The target is a MerR family transcriptional regulator from Flavobacterium.

Target sequence: MSMKRMLSIEEYCKLHGTESKFLLELEQNGLIEIVVENSAHYISVEKLQDLERYRIWHYELNVNIEGIDIIENLLEKQRFFQEEIGRLRNRLGVYESDGDL

Starting nanobody, numbered sequentially along the chain: QVQLQESGGGLVQAGGSLRLSCAASGRNFSWYPLGWYRQAPGKERELVATIKFADITDYADSVRGRFTIARDNAKNTVYLQMNSLNPEDTAVYYCNAERKSAGSGSSIHYWGQGTQVTVSS

Predicted complex (target, then binder):
């Protein structure tokens, strides 16, 4: 049992007018994680910002599930390389004369 | 759904070598970081090696210089070349694929069933 807050998928779908089928497709593609407890389906509050982005992309921007998958992969790749560039710049700063280092 | 299947484990004498393979199936999973973990009897599962975007690799200190992770994207397969094996490397080795969210930063992990590596003294 997680100590983190969980939100019912049924409640989410009612609040936002969202089909549960869409959330199941997201999970099937590894974009969200659904926890089953007592025959009910839940998502952690931490994953809600991901779900909100996917919902907007799908329903407001007409991006299909395959497109969401590609966009998420590209965004994580970008985040990863931005981190790597930062690490490399820090290492380079150790060798250059910088009064603040 | 992503499915991972390891192979190449077995019994080997100390000082020997083995090459593990992990075939990945499922859509788009070849795009994600892959790795090898191991779990020895009575111990927690530990990271052994990862291969990430642009084939950036990382290794546990205990295996650095002896193990090499590599990927073949055409075959959706990741390998672990294990050289200079010692009895402390005895464990079940698991293949892993990680899907990390760019937004929340949380990860979903997919695991293989594991392959046994036993190093005799």
């Amino acid at each position: 049992m997680s100590m983190k807050r969980m939100l019912s998928i049924e409640e989410y779908c009612k609040l936002h007018g969202t089909e549960s089928k869409f959330l199941l497709e997201l999970e099937q593609n590894g974009l969200i994680e659904i926890v089953v407890e007592n025959s009910a389906h839940y998502i952690s509050v931490e994953k809600l910002q991901d779900l909100e982005r996917y919902r907007i992309w799908h329903y407001e921007l007409n991006v299909n599930i395959e497109g969401i998958d590609i966009i998420e992969n590209l965004l994580e790749k970008q985040r990863f390389f931005q981190e790597e560039i930062g690490r490399l710049r820090n290492r380079l700063g150790v060798y250059e004369s910088d009064g603040d280092l | 759904q992503v499915q991972l299947q390891e192979s190449g484990g077995g019994l080997v004498q100390a000082g020997g070598s083995l090459r593990l393979s992990c075939a990945a199936s499922g859509r788009n999973f070849s795009w994600y970081p892959l790795g090898w973990y191991r779990q020895a009897p009575g111990k927690e599962r530990e990271l052994v090696a990862t291969i990430k975007f642009a084939d950036i690799t990382d290794y546990a200190d205990s295996v650095r210089g002896r193990f090499t992770i590599a990927r073949d994207n055409a075959k959706n397969t990741v390998y672990l070349q294990m050289n200079s094996l010692n009895p402390e490397d005895t464990a079940v080795y698991y293949c892993n694929a990680e899907r990390k969210s760019a937004g929340s930063g949380s990860s979903i992990h997919y695991w293989g069933q594991g392959t046994q590596v036993t190093v005799s003294s």

All structures and binding outcomes here are computer predictions, not measurements.

The first mutant is F53→I/K100→G. In the starting template, F53 of CDR2 rests against target E76, K77, F80 and F81, while K100 of CDR3 touches target E76 near the like-charged R79. Computed binding goes down. I53 loses E76 and G100 only grazes it, so thinner packing may be responsible, though the two edits cannot be separated.

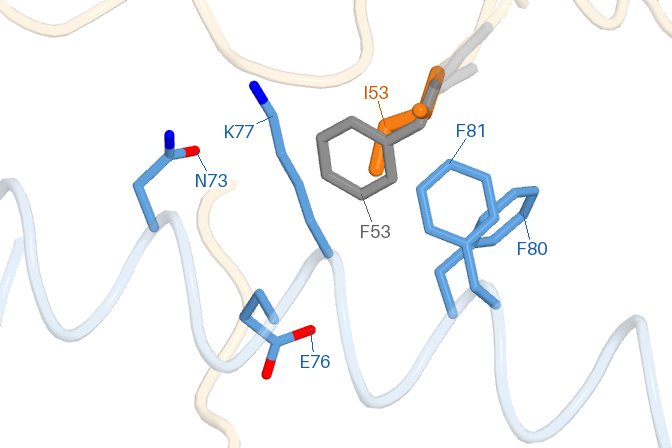
F53→I beside target E76, K77, F80 and F81, with the old side chain gray, the new one orange and target residues blue. Each close-up shows one of several predicted models, with close polar atoms joined by dashes; the text follows the consensus of the predictions, so the two can differ.

F53→H alone alters the same ring beside target E76, K77, F80 and F81. The predicted effect is neutral. Histidine keeps these contacts and adds a hydrogen bond to E76, perhaps offset by the cost of burying a polar ring.

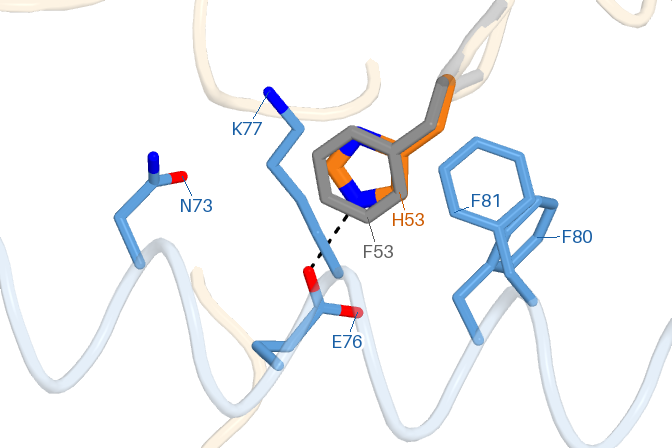
F53→H with target E76, K77, F80 and F81.

A102→D/S104→Y moves to CDR3. A102 touches target L75 and E76 and makes a backbone hydrogen bond to E72, while S104 touches target Q49 and bonds to D50 through both backbone and side chain. Computed binding falls sharply, and the nanobody cannot be placed reliably. Aspartate may be repelled by the glutamates, and tyrosine may be too large.

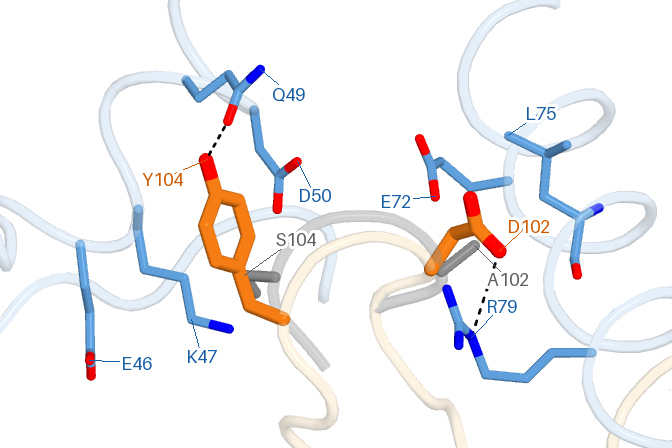
A102→D/S104→Y with target Q49, D50, E72 and L75.

A102→Q/S104→E replaces the same small residues near target L75 and D50. The predicted effect is strongly negative, again without a dependable binding geometry. Both side chains grow, and glutamate could repel D50.

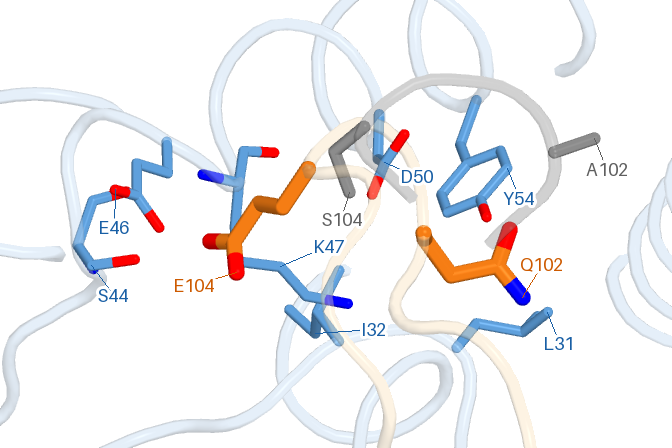
A102→Q/S104→E laid onto the template's pose, near target E46, K47 and D50.

In K52→F/A54→E, the original CDR2 residues touch target F80 and F81, respectively. Computed binding holds steady, and the template is kept. Each replacement retains its aromatic partner, suggesting some freedom in how this patch is covered.

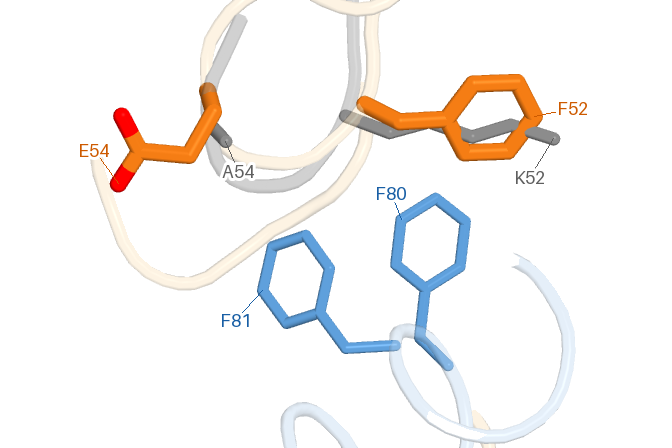
K52→F/A54→E with target F80 and F81.

G103→R adds a side chain where CDR3 only brushes target Q49, D50, R53 and E72. The predicted effect is negative. Arginine lies against target Q49 and R53, and binder S104 loses its backbone bond to D50. Repulsion between the arginines may disturb the loop.

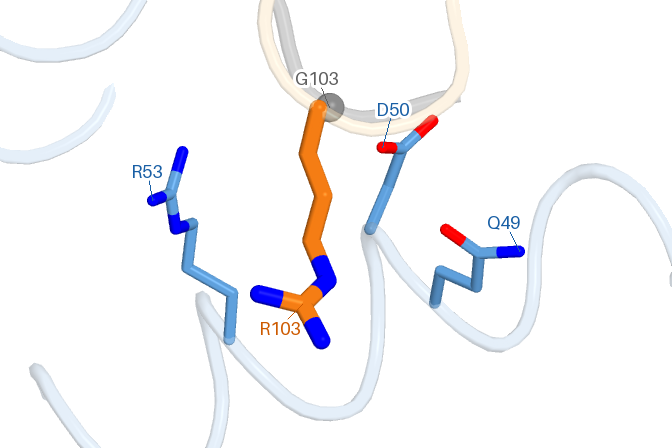
G103→R with target Q49, D50 and R53.

S104→V changes only the serine bonded to target D50. Computed binding drops steeply, leaving no trustworthy model of the complex. Valine is branched and has no hydroxyl, so the site probably needs serine's hydrogen bond, its small size, or both.

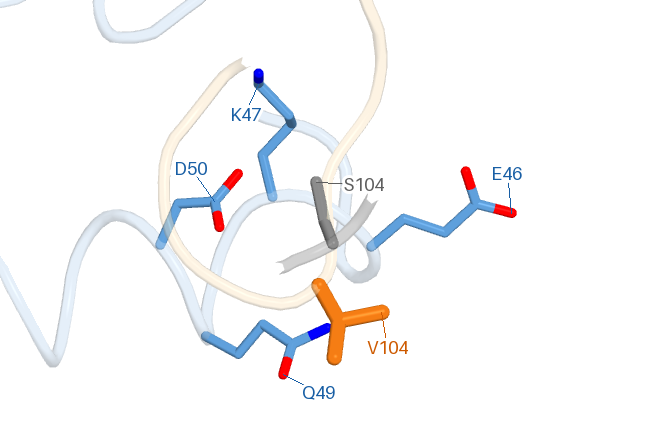
S104→V laid onto the template's pose, near target Q49 and D50.

S104→K puts a positive charge in place of that serine next to target Q49 and D50. The predicted effect is strongly negative, and the nanobody's placement is uncertain. A long, oppositely charged side chain apparently cannot substitute for a short hydrogen bond donor.

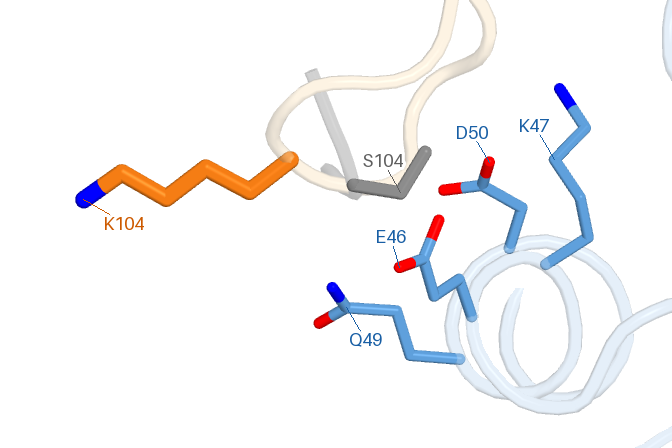
S104→K laid onto the template's pose, near target K47, Q49 and D50.

P33→G/F53→W changes a CDR1 proline with no stable target contact and enlarges the ring beside target E76, K77, F80 and F81. Computed binding is essentially unchanged. G33 finds no partner, and W53 keeps all of these but E76, so the extra bulk seems to add nothing.

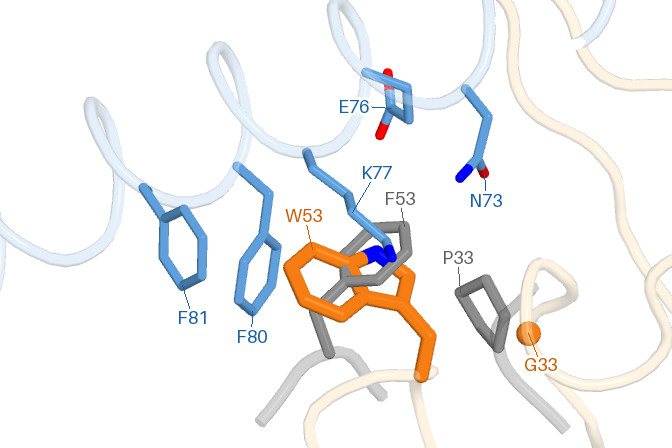
P33→G/F53→W with target E76, K77, F80 and F81.

A54→S adds a hydroxyl to the alanine touching target F81. Computed binding goes far down, with no reliable arrangement of the partners. The contacts do not explain this, and polarity alone is a poor explanation because glutamate is tolerated here alongside K52→F.

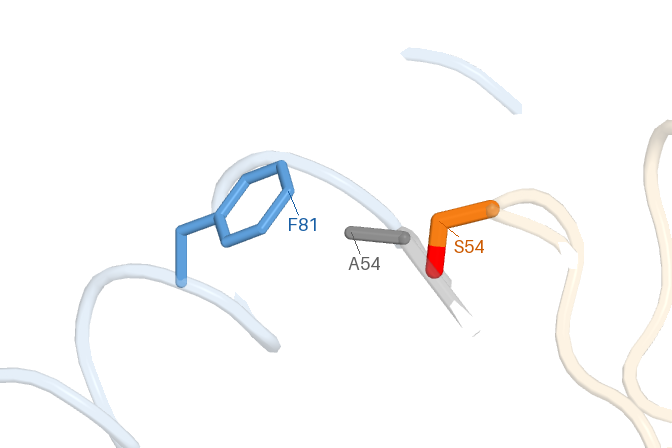
A54→S with target F81.

S104→F/I108→N replaces the serine at target D50 and a CDR3 isoleucine lying against target I32 and E33. The predicted effect is severely negative, and new contacts cannot be assigned. The earlier single edits suggest that losing S104 could suffice, leaving the role of I108 unresolved.

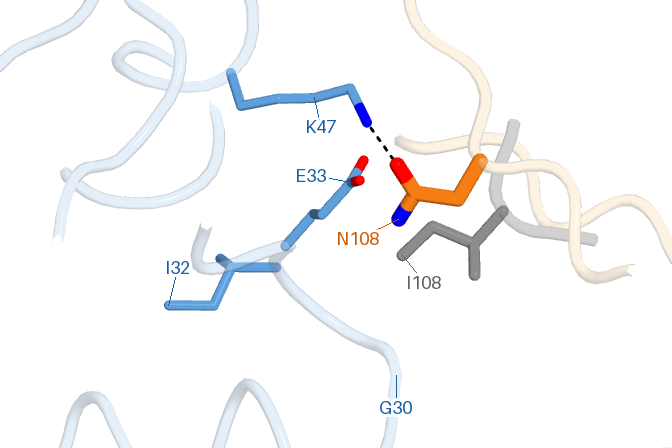
I108→N with target I32, E33 and K47.

F53→Y adds a hydroxyl to the ring facing target E76, K77, F80 and F81. Computed binding stays level. Tyrosine preserves the same packing, consistent with a site that accepts various aromatic rings.

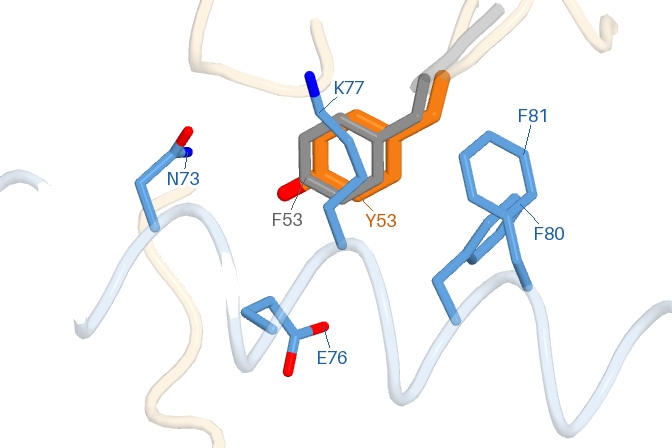
F53→Y with target E76, K77, F80 and F81.

K100→F/G103→L puts hydrophobic residues in place of the lysine on target E76 and the glycine near target D50 and R53. Computed binding plunges, and no convincing complex emerges. Crowding at position 103 would fit the arginine result, but either edit could contribute.

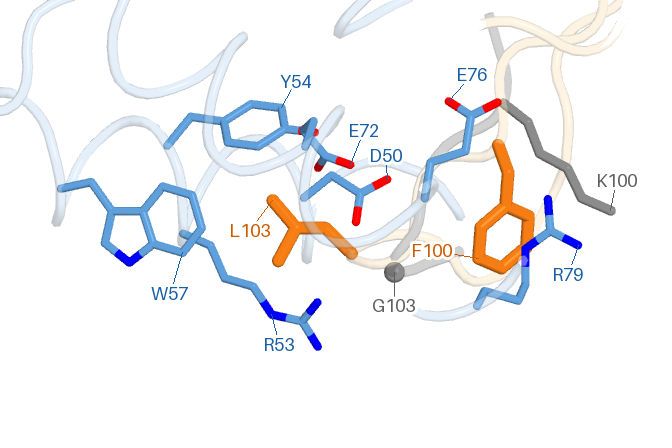
K100→F/G103→L with target D50, R53, E76 and R79.

A54→I/I108→T enlarges the residue on target F81 and shortens the one on target I32 and E33. The predicted effect is strongly negative, with the binding geometry unresolved. Crowding at position 54 and lost packing at position 108 are both plausible.

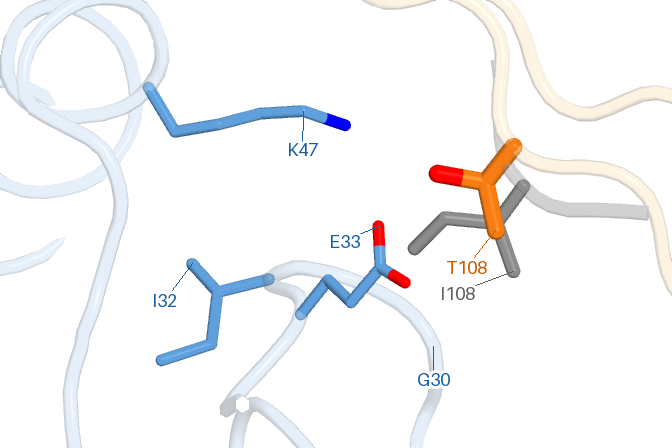
I108→T with target I32, E33 and K47.

Y32→Q/K100→H changes a CDR1 tyrosine without a steady partner and the lysine near target E76 and R79. Computed binding goes down, so the starting sequence remains the template. Q32 hydrogen-bonds to target N73 and H100 to target R79, but binder N28, F53 and A54 lose contacts with target D69, E76 and F81, respectively. These losses may outweigh the new bonds.

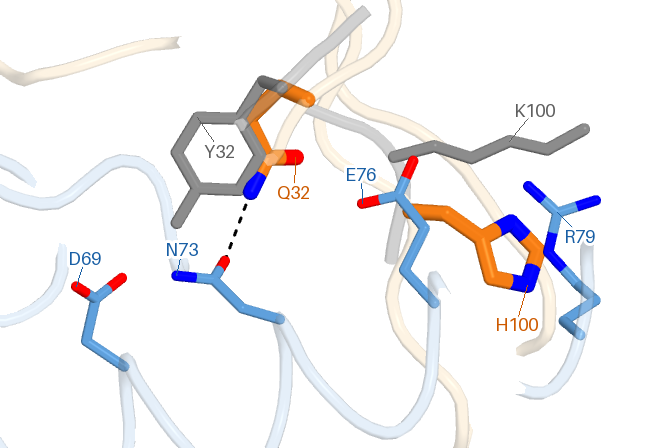
Y32→Q/K100→H with target D69, N73, E76 and R79.

W31→D/P33→Y edits CDR1, where W31 lies against target I70 and N73 and P33 has no lasting contact. The predicted effect is strongly positive, and this mutant becomes the template. D31 forms a salt bridge with target K77 and a hydrogen bond to N73. Y33 hydrogen-bonds to target E76 and R79 and rests against F80. Matching a charge and reaching across an unused gap could both help, and neither edit can be credited alone.

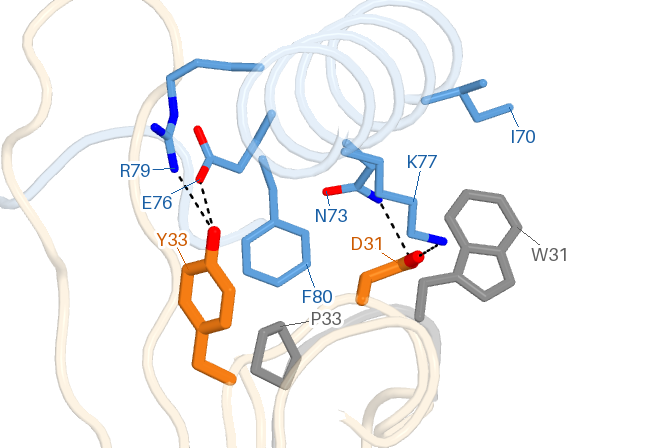
W31→D/P33→Y with target N73, E76, K77, R79 and F80.

F53→H is now made in this template, where F53 touches target K77, F80 and F81. Computed binding goes up, and the edit is carried forward. Histidine retains the packing and bonds to target E76. The backbones of binder S101 and A102 gain bonds to target R79, while Y33 loses its own. The same edit was neutral earlier despite similar new bonds, so its value appears to depend on the altered CDR1.

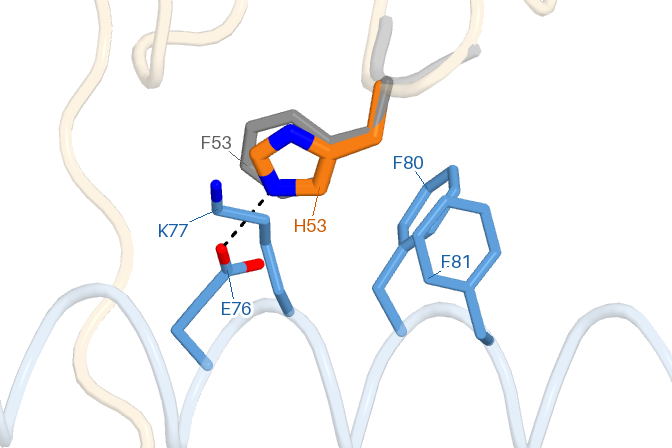
F53→H with target E76, K77, F80 and F81.

H53→F/K100→T reverts the histidine bonded to target E76 and replaces a lysine that now only skims target E72 and E76. The predicted effect is negative, and the template stays. Both new residues touch E76, but the histidine's hydrogen bond and the backbone bonds to target R79 disappear. The reversion probably contributes, as it undoes the preceding gain, while the share of T100 is unknown.

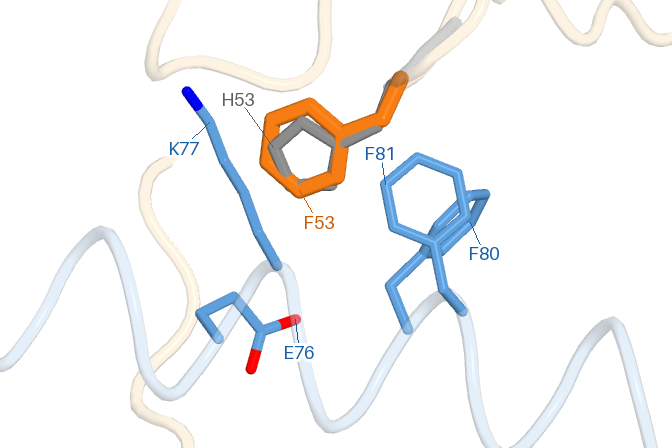
H53→F with target E76, K77, F80 and F81.

The best design is W31→D/P33→Y/F53→H, with a confidently modelled interface and computed binding far above that of the start.

Final sequence: QVQLQESGGGLVQAGGSLRLSCAASGRNFSDYYLGWYRQAPGKERELVATIKHADITDYADSVRGRFTIARDNAKNTVYLQMNSLNPEDTAVYYCNAERKSAGSGSSIHYWGQGTQVTVSS

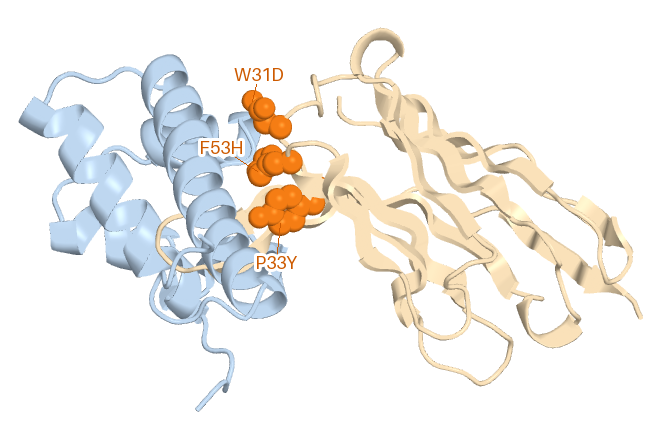
The final complex, with the target pale blue, the binder pale orange and the side chains of W31→D/P33→Y/F53→H as orange spheres.

The predictions favor a binder that meets both the charged and the aromatic residues on the target's helical face from N73 to F81. Binder D31 and Y33 do this together, pairing an acid with target K77 and a hydroxyl-bearing ring with target E76 and F80. Position 53 suits an aromatic ring, and alongside that pair histidine is preferred to phenylalanine.

In CDR3, the modelled interface relies on R99 at target D69 and on small residues at positions 102 to 104, most clearly serine 104 at target D50. The predictions argue against replacing that serine or adding bulk or charge to this short stretch. They also favor leaving binder A54, K100 and I108 in place, although the evidence for the last two comes only from paired edits.